Side-chain requirements for a minibinder against a Bacillaceae protein phosphatase

The target is a protein phosphatase from the Bacillaceae, represented by a sequence that may cover only one domain of the enzyme.

Target sequence: MLPPQEQEAIRSKFMELYEKAPLYLMLPKVNAVVAHAGIKEEMIGQHGKKVKTFVLYGDITGKTDAQGRPERRDWSKNYKGEKWIVYGHTPVLQPRFQQKTVNIDTGCVFGGKLTAFRLPEEETVSVPSQQPFLEEKFRTFPD

The starting design is an 80-residue minibinder with one short strand and three helices.

Starting sequence: QNEPVFIPNMSMSPEAVLDYLKRAIDRFKKEGDEKKLKKAEEMYKLAKESYPVYSQIADSGKSFEEAAKILDRAEKALKQ

Modelled complex:
Amino acid sequence: MLPPQEQEAIRSKFMELYEKAPLYLMLPKVNAVVAHAGIKEEMIGQHGKKVKTFVLYGDITGKTDAQGRPERRDWSKNYKGEKWIVYGHTPVLQPRFQQKTVNIDTGCVFGGKLTAFRLPEEETVSVPSQQPFLEEKFRTFPD
Amino acid sequence: QNEPVFIPNMSMSPEAVLDYLKRAIDRFKKEGDEKKLKKAEEMYKLAKESYPVYSQIADSGKSFEEAAKILDRAEKALKQ
């Protein structure tokens, strides 16, 4: 357990990193946005705490699931924008396309793959992981 | 003039991506897995060529990952 003064220094350093970190990158040449955990269409071009929270953690509900992890909505199903949204953070077994969004975090550190997305071709490229496969680390979606 | 944009894994820094691919290439050579080797070499080349364009997002990706880890540690410490 850290002393109170060191805890406050860590909090201050985190707030500095949080305030200065670029939330997402716009790639106008391929009409795309790259965001850590995703971004909604109405958030593109905006800033603020709600946008930062969404981009860093995804569409969290504020509740926890049965495993004690933050519960998240599947925001990508409702995306109607014309820009590609390329994101990650929540590992999936295969690159997951919904509308013009793609989750390319295929859990390399958990034995999945290292995936990248190529525009304007709209293709994924993957290299299998050499790590032990930990299926419980991946999110799945109903068909 | 506009080259294809290659967007690598957002949860890993460019340095970590390139280092991982170097290690994967070495391993696939030793195992003699030609299909995996060619794919890893292709991805390494594309990632390396994209790094200058991706530099701001790479710093951001590294910063996001570091910030998330710091936040998790700080929140656990503060809840005690």

The site includes a largely hydrophobic group of target strands carrying L27, V34, V86, L114 to L119 and V125 to P128. Around these lie loops with P22, H36, H89, D105, C108 and Q130, and a helix bearing F14 and Y18. The binder's strand pairs with the target backbone, and its helices lie against the surrounding surface. All structures and binding effects described here are computational estimates, and none has been tested experimentally. Mutations always refer to the binder, and each variant is built on, and compared with, the running best.

(1) The first variant is S60->F + L78->Y. In the starting design, loop residue S60 rests on target P22, and L78 in the third helix lies against target Q7 and R11. Predicted affinity is essentially unchanged, so the starting design remains the running best. F60 extends to target L23 as well as P22, whereas Y78 only grazes R11. The two effects may cancel, or neither may matter much.

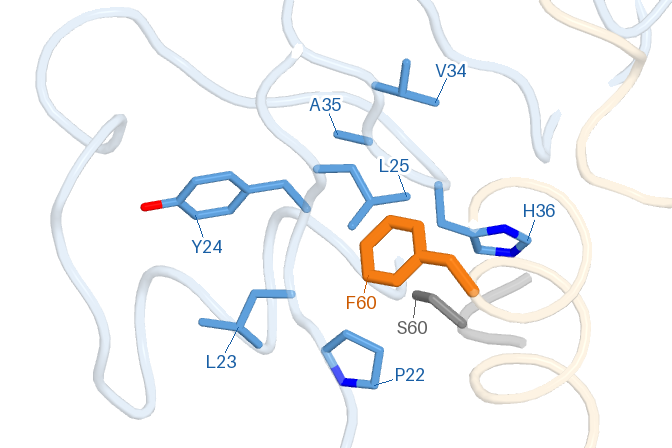
S60->F beside target P22, L23 and H36, with the old side chain in gray, the new one in orange and target residues in blue. The close-ups each come from a single predicted structure, whose polar contacts are dashed; only those that persist from model to model count as bonds in the text.

(2) M43->F alters a second-helix residue that covers target L114, T115, A116 and V127. Computed binding stays level, and the mutation is set aside. The ring keeps these partners and adds target V125 and S126. This strand surface evidently has room for an aromatic group, although wider coverage brings no predicted benefit here.

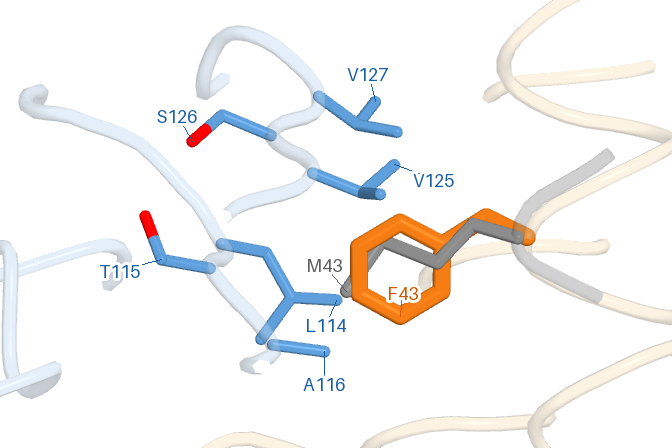
M43->F with target L114 to A116 and V125 to V127.

(3) Y20->Q + S50->A changes the first and second helices. Y20 touches target C108 and hydrogen-bonds to S129 and the backbone of Q130, while S50 has no stable partner on the target. The result is a predicted gain, and this variant becomes the running best. Q20 retains the C108 contact and the backbone bond but loses the bond to S129, and binder A24 now meets target Q130. A slimmer polar side chain may let the helix settle against this loop, or alanine may stabilize the second helix; the pair does not separate these explanations.

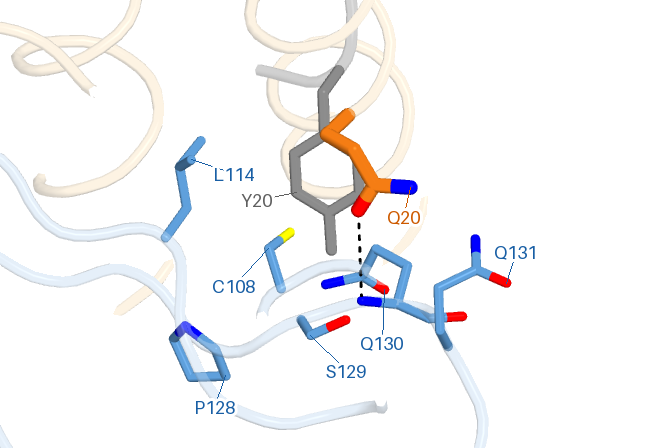
Y20->Q near target C108, S129, Q130 and Q131.

(4) In L21->W + F28->N, both mutations fall in the first helix. L21 sits on target L114 and V127, and F28 lightly brushes target V127 and Q130. Predicted affinity falls steeply. The model finds no reliable binding arrangement, so new contacts cannot be assigned. Tryptophan may be too large for the leucine's space, and asparagine may weaken the binder's own hydrophobic packing.

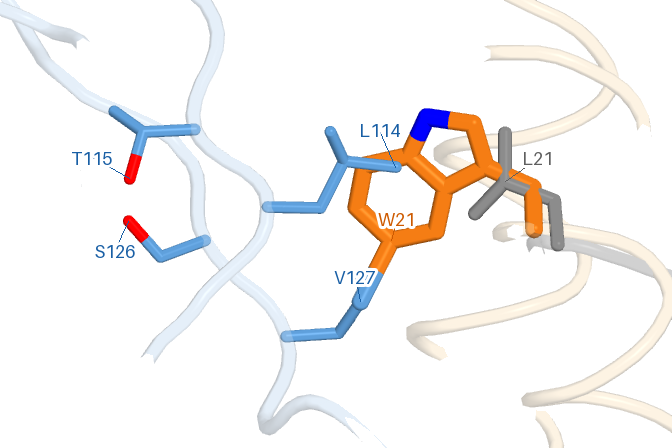
L21->W with target L114 and V127.

(5) P8->I replaces a strand proline that makes only marginal contact with target I104 and A116. This variant is a poorer predicted binder. I8 does pack against target L114 and A116, but binder Y54 loses target L25 and binder I57 loses target P22. The proline may help shape the strand in a way that matters more than added hydrophobic contact.

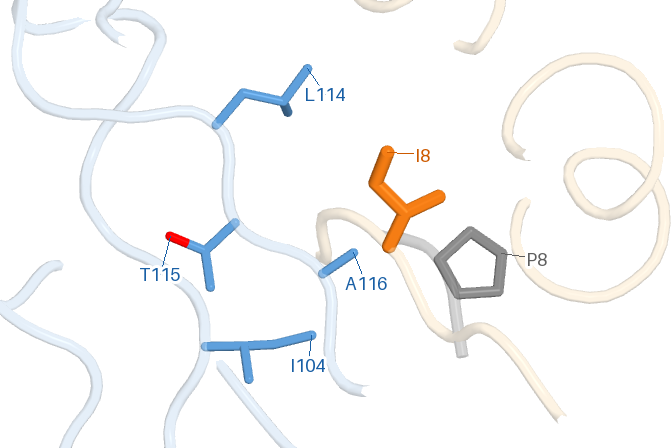
P8->I near target I104, L114 and A116.

(6) F6->W + Q56->I modifies a strand residue lying on target A116 and a second-helix residue at the fringe of target P22. A large predicted loss follows, with no dependable model of the complex. The bulkier indole could disturb the strand pairing, but the isoleucine could equally be responsible.

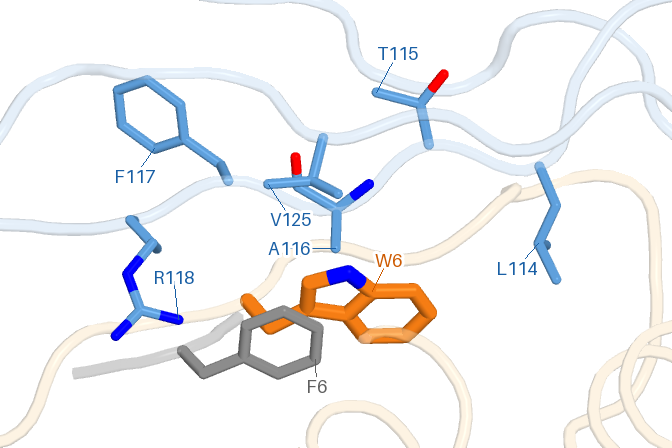
F6->W, superimposed on the earlier design's pose, near target A116, F117 and R118.

(7) M43->I + A74->H combines a change at the methionine over target L114, T115, A116 and V127 with one at a third-helix alanine touching target F14. Computed binding goes down. I43 contacts target V125 to V127 but leaves L114 to A116, and H74 finds no lasting partner. Isoleucine is shorter than methionine and branches close to the backbone, so it may be unable to span both target strands. The histidine may also contribute.

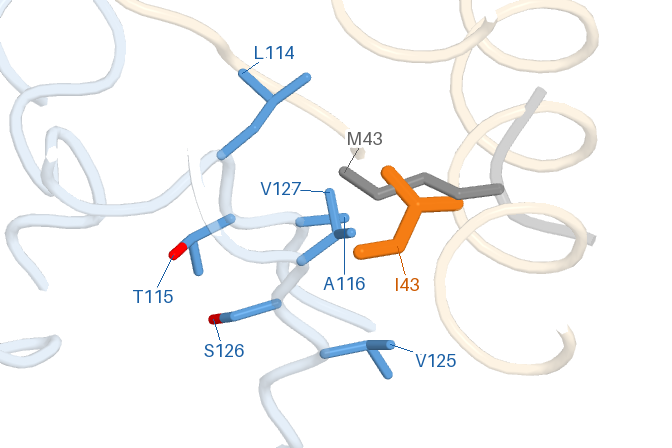
M43->I with target L114 to A116 and V125 to V127.

(8) I57->S substitutes a loop residue that packs against target P22 and L25. The variant underperforms in silico. Serine only skims target L27, and the binder's third helix also gives up contacts with target F14 and Y18. A small hydroxyl side chain is probably a poor cover for this nonpolar patch.

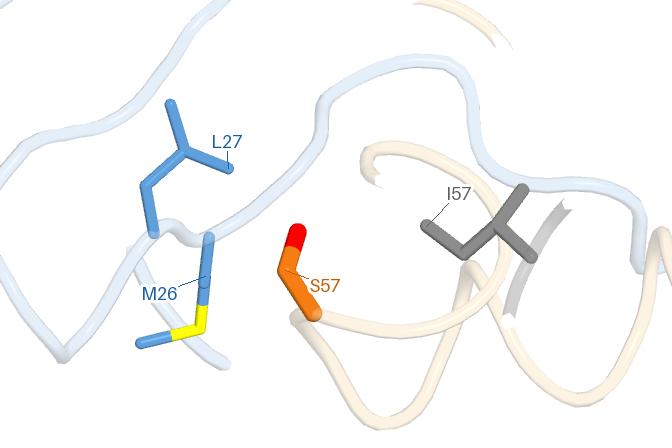
I57->S near target M26 and L27, with the old binder superimposed on the new pose.

(9) L71->I exchanges one isomer for another in the third helix, where the leucine touches target F14, Y18 and L56. There is no appreciable predicted change, and leucine is kept. Of those partners I71 retains only Y18, which suggests that the exact packing in this region matters little.

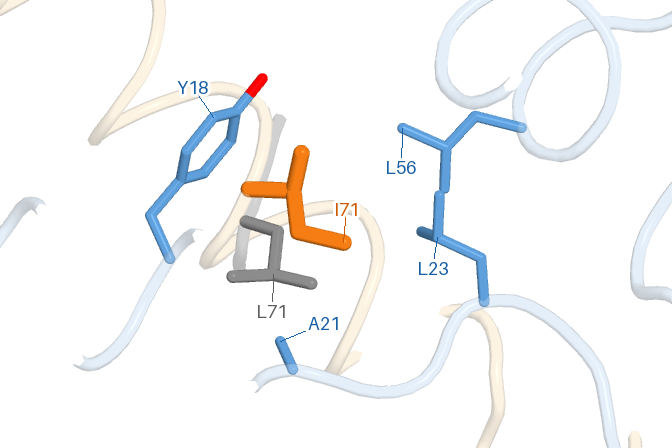
L71->I near target Y18, L23 and L56, with the old binder superimposed on the new pose.

(10) A24->P + A40->K replaces two helical alanines, the first against target Q130 and the second against target V127. Computed binding drops sharply, and the binder can no longer be placed with confidence. Either mutation could explain this: proline interrupts a helix's backbone hydrogen bonds, and lysine puts a long, charged side chain where a methyl group meets a valine.

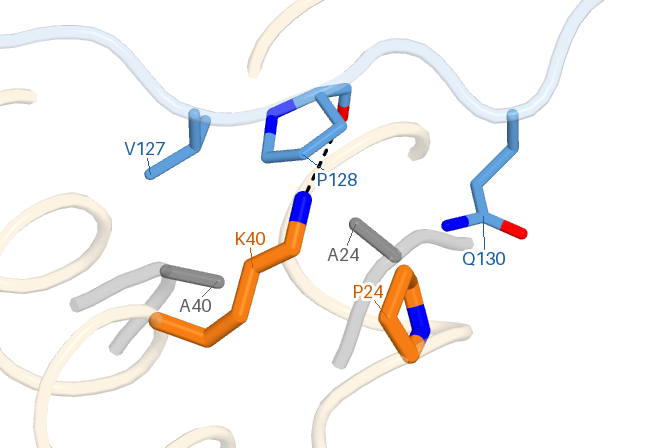
A24->P and A40->K with target V127, P128 and Q130.

(11) M43->I now appears alone, again removing the methionine that spans target L114 to A116 and V127. It is a much poorer predicted binder, with no trustworthy bound structure. Isoleucine is therefore sufficient for a predicted loss, and since phenylalanine is tolerated, reach and shape seem to matter beyond hydrophobicity. The contacts do not explain why the loss is milder in variant 7.

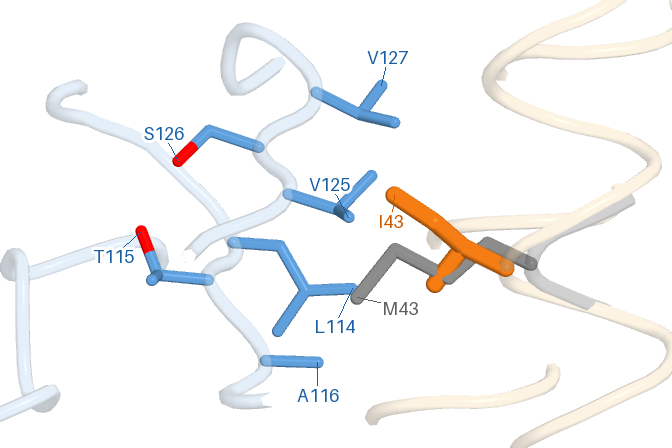
M43->I, as a single mutation, with target L114 to A116 and V125 to V127.

(12) L21->T + E65->S alters the leucine on target L114 and V127, together with a third-helix glutamate that touches target H36 and lies near the like-charged D105. Predicted affinity falls. T21 barely reaches L114, S65 has no steady contact, and the binder shifts, with its A24 and A40 leaving target Q130 and V127. Lost hydrophobic packing plausibly outweighs any relief of charge repulsion, though neither mutation is tested alone.

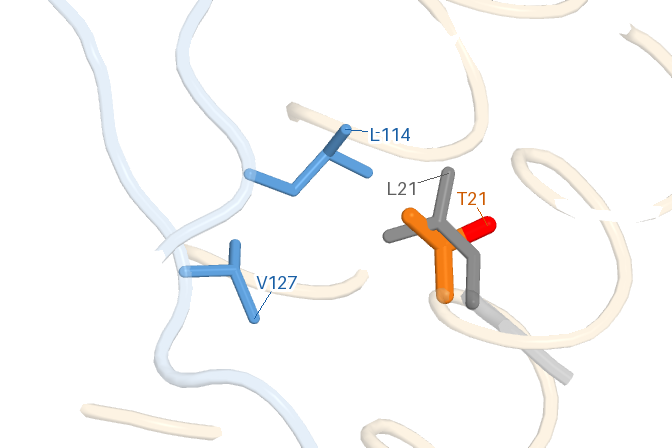
L21->T with target L114 and V127.

(13) E3->L + L71->M changes a loop glutamate with no stable target contact and the leucine on target F14, Y18 and L56. The pair gives a predicted loss. L3 only brushes target L119 and P120, M71 makes no persistent contact, and binder Q20 loses its bond to the backbone of target Q130. Position 71 sheds contacts without penalty in variant 9, so its detachment here is an uncertain explanation.

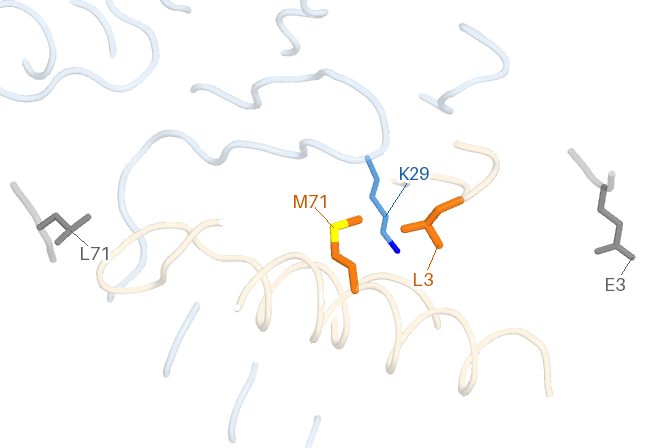
E3->L and L71->M, with target K29 drawn and the old binder superimposed on the new pose.

(14) S11->A + R27->K affects two hydrogen-bond donors: loop residue S11 bonds to target D105, and first-helix R27 to target Q130. Computed binding goes down. Both bonds disappear, leaving only glancing contacts. Alanine has no hydroxyl, and lysine keeps the charge of arginine without its reach or geometry, so either could account for the result.

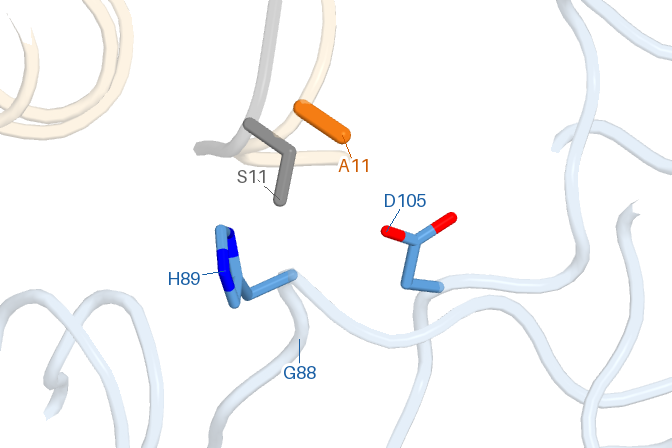
S11->A near target G88, H89 and D105.

(15) I7->V + R27->S shortens both the strand isoleucine nestled among target L27, V34, V86 and F117 and the arginine bonded to target Q130. This variant underperforms in silico. V7 preserves the backbone bond to F117 but loses side-chain packing with L27 and F117, and S27 forms no bond to Q130. An underfilled pocket and a missing polar contact are both plausible causes.

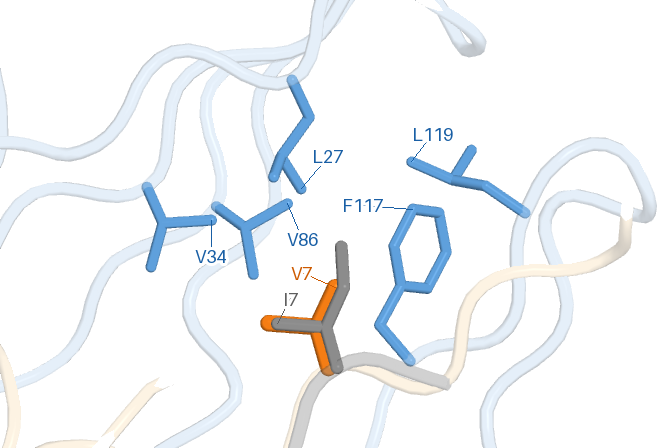
I7->V among target L27, V34, V86 and F117.

(16) V17->A trims a first-helix residue that packs against target L114. Predicted affinity rises markedly, and the variant becomes the running best. A17 still touches L114, while binder S11 gains a hydrogen bond to the backbone of target H89 and binder Q20 gains one to target S129. Alanine favors helices more than valine does, and its smaller size may allow a closer fit that brings the neighboring polar groups into position.

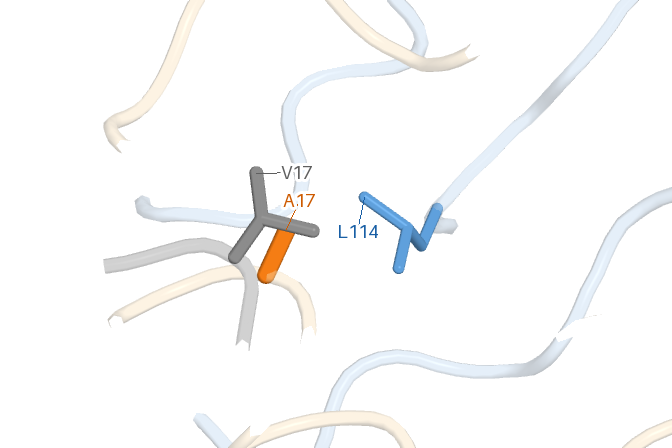
V17->A beside target L114.

(17) S11->G removes the side chain that now hydrogen-bonds to both target D105 and the backbone of H89. The outcome is a predicted loss. Glycine makes neither bond and scarcely touches D105. Together with the alanine in variant 14, this single mutation suggests that the hydroxyl is useful, although added loop flexibility may also play a part.

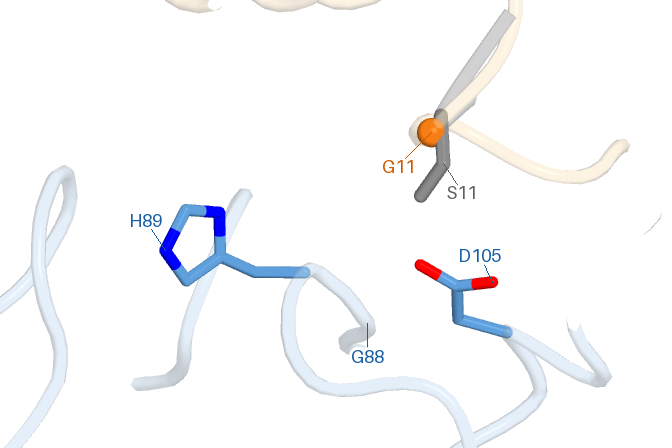
S11->G near target G88, H89 and D105.

(18) M43->F + S60->D changes the methionine, now on target L114, T115, V125 and V127, and the loop serine on target A21 and P22. The variant outperforms the running best in silico and replaces it. F43 adds target A116 and S126, while D60 lies against target H36, Y57 and H89 and hydrogen-bonds to H89. A carboxylate is a reasonable partner for histidines. Phenylalanine alone is neutral in variant 2, which hints at a role for the aspartate, but the background has since changed and neither mutation can take sole credit.

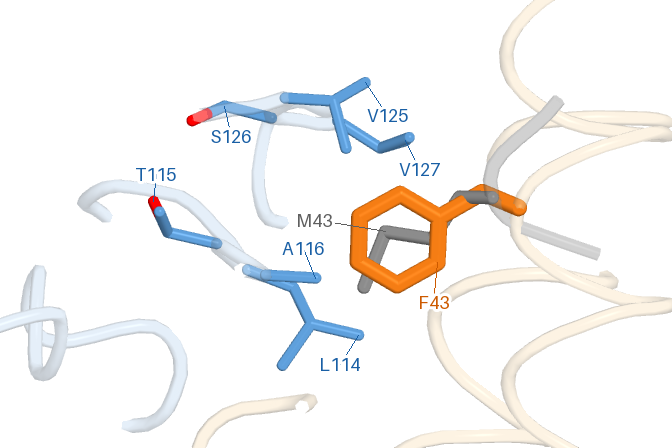
M43->F with target L114 to A116 and V125 to V127, with the old binder superimposed on the new pose.

The best design overall is variant 18, which carries V17->A + Y20->Q + M43->F + S50->A + S60->D. It is a far better predicted binder than the starting design, and its interface is modeled with confidence.

Final sequence: QNEPVFIPNMSMSPEAALDQLKRAIDRFKKEGDEKKLKKAEEFYKLAKEAYPVYSQIADDGKSFEEAAKILDRAEKALKQ

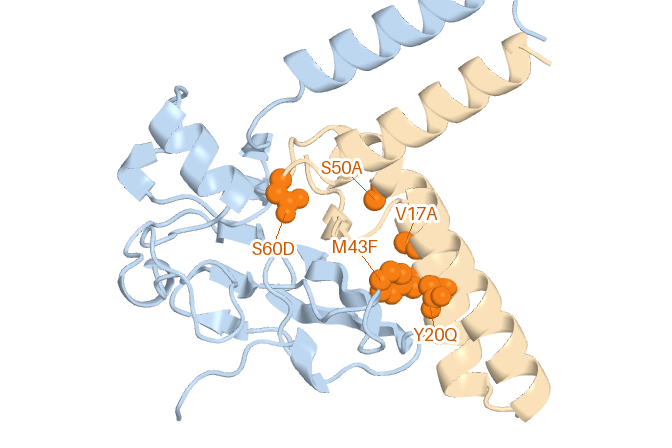
The final complex, with the target in pale blue, the binder in pale orange and the side chains that differ from the start as orange spheres.

The predictions favor a binder whose strand pairs, through positions 5, 7 and 9, with target L119, F117 and T115, with isoleucine at 7 filling the adjacent pocket and proline retained at 8. Over target L114 and V127, they favor a small alanine at binder position 17 and a far-reaching methionine or phenylalanine at 43, alongside L21 and A40. Binder position 57 is best kept hydrophobic for the patch around target L25, whereas position 71 tolerates isoleucine as well as leucine.

Around this core, the models favor a serine hydroxyl at binder position 11 for target D105. With support only from paired mutations, they also favor glutamine at 20 and arginine at 27 for the target's S129 to Q131 loop, and aspartate at 60 for target H89. The clearest choices to avoid are isoleucine at 43 or 8, serine at 57 and glycine at 11. Tryptophan at 6 or 21, proline at 24 and lysine at 40 are suspect, since each occurs in a pair with a large predicted loss.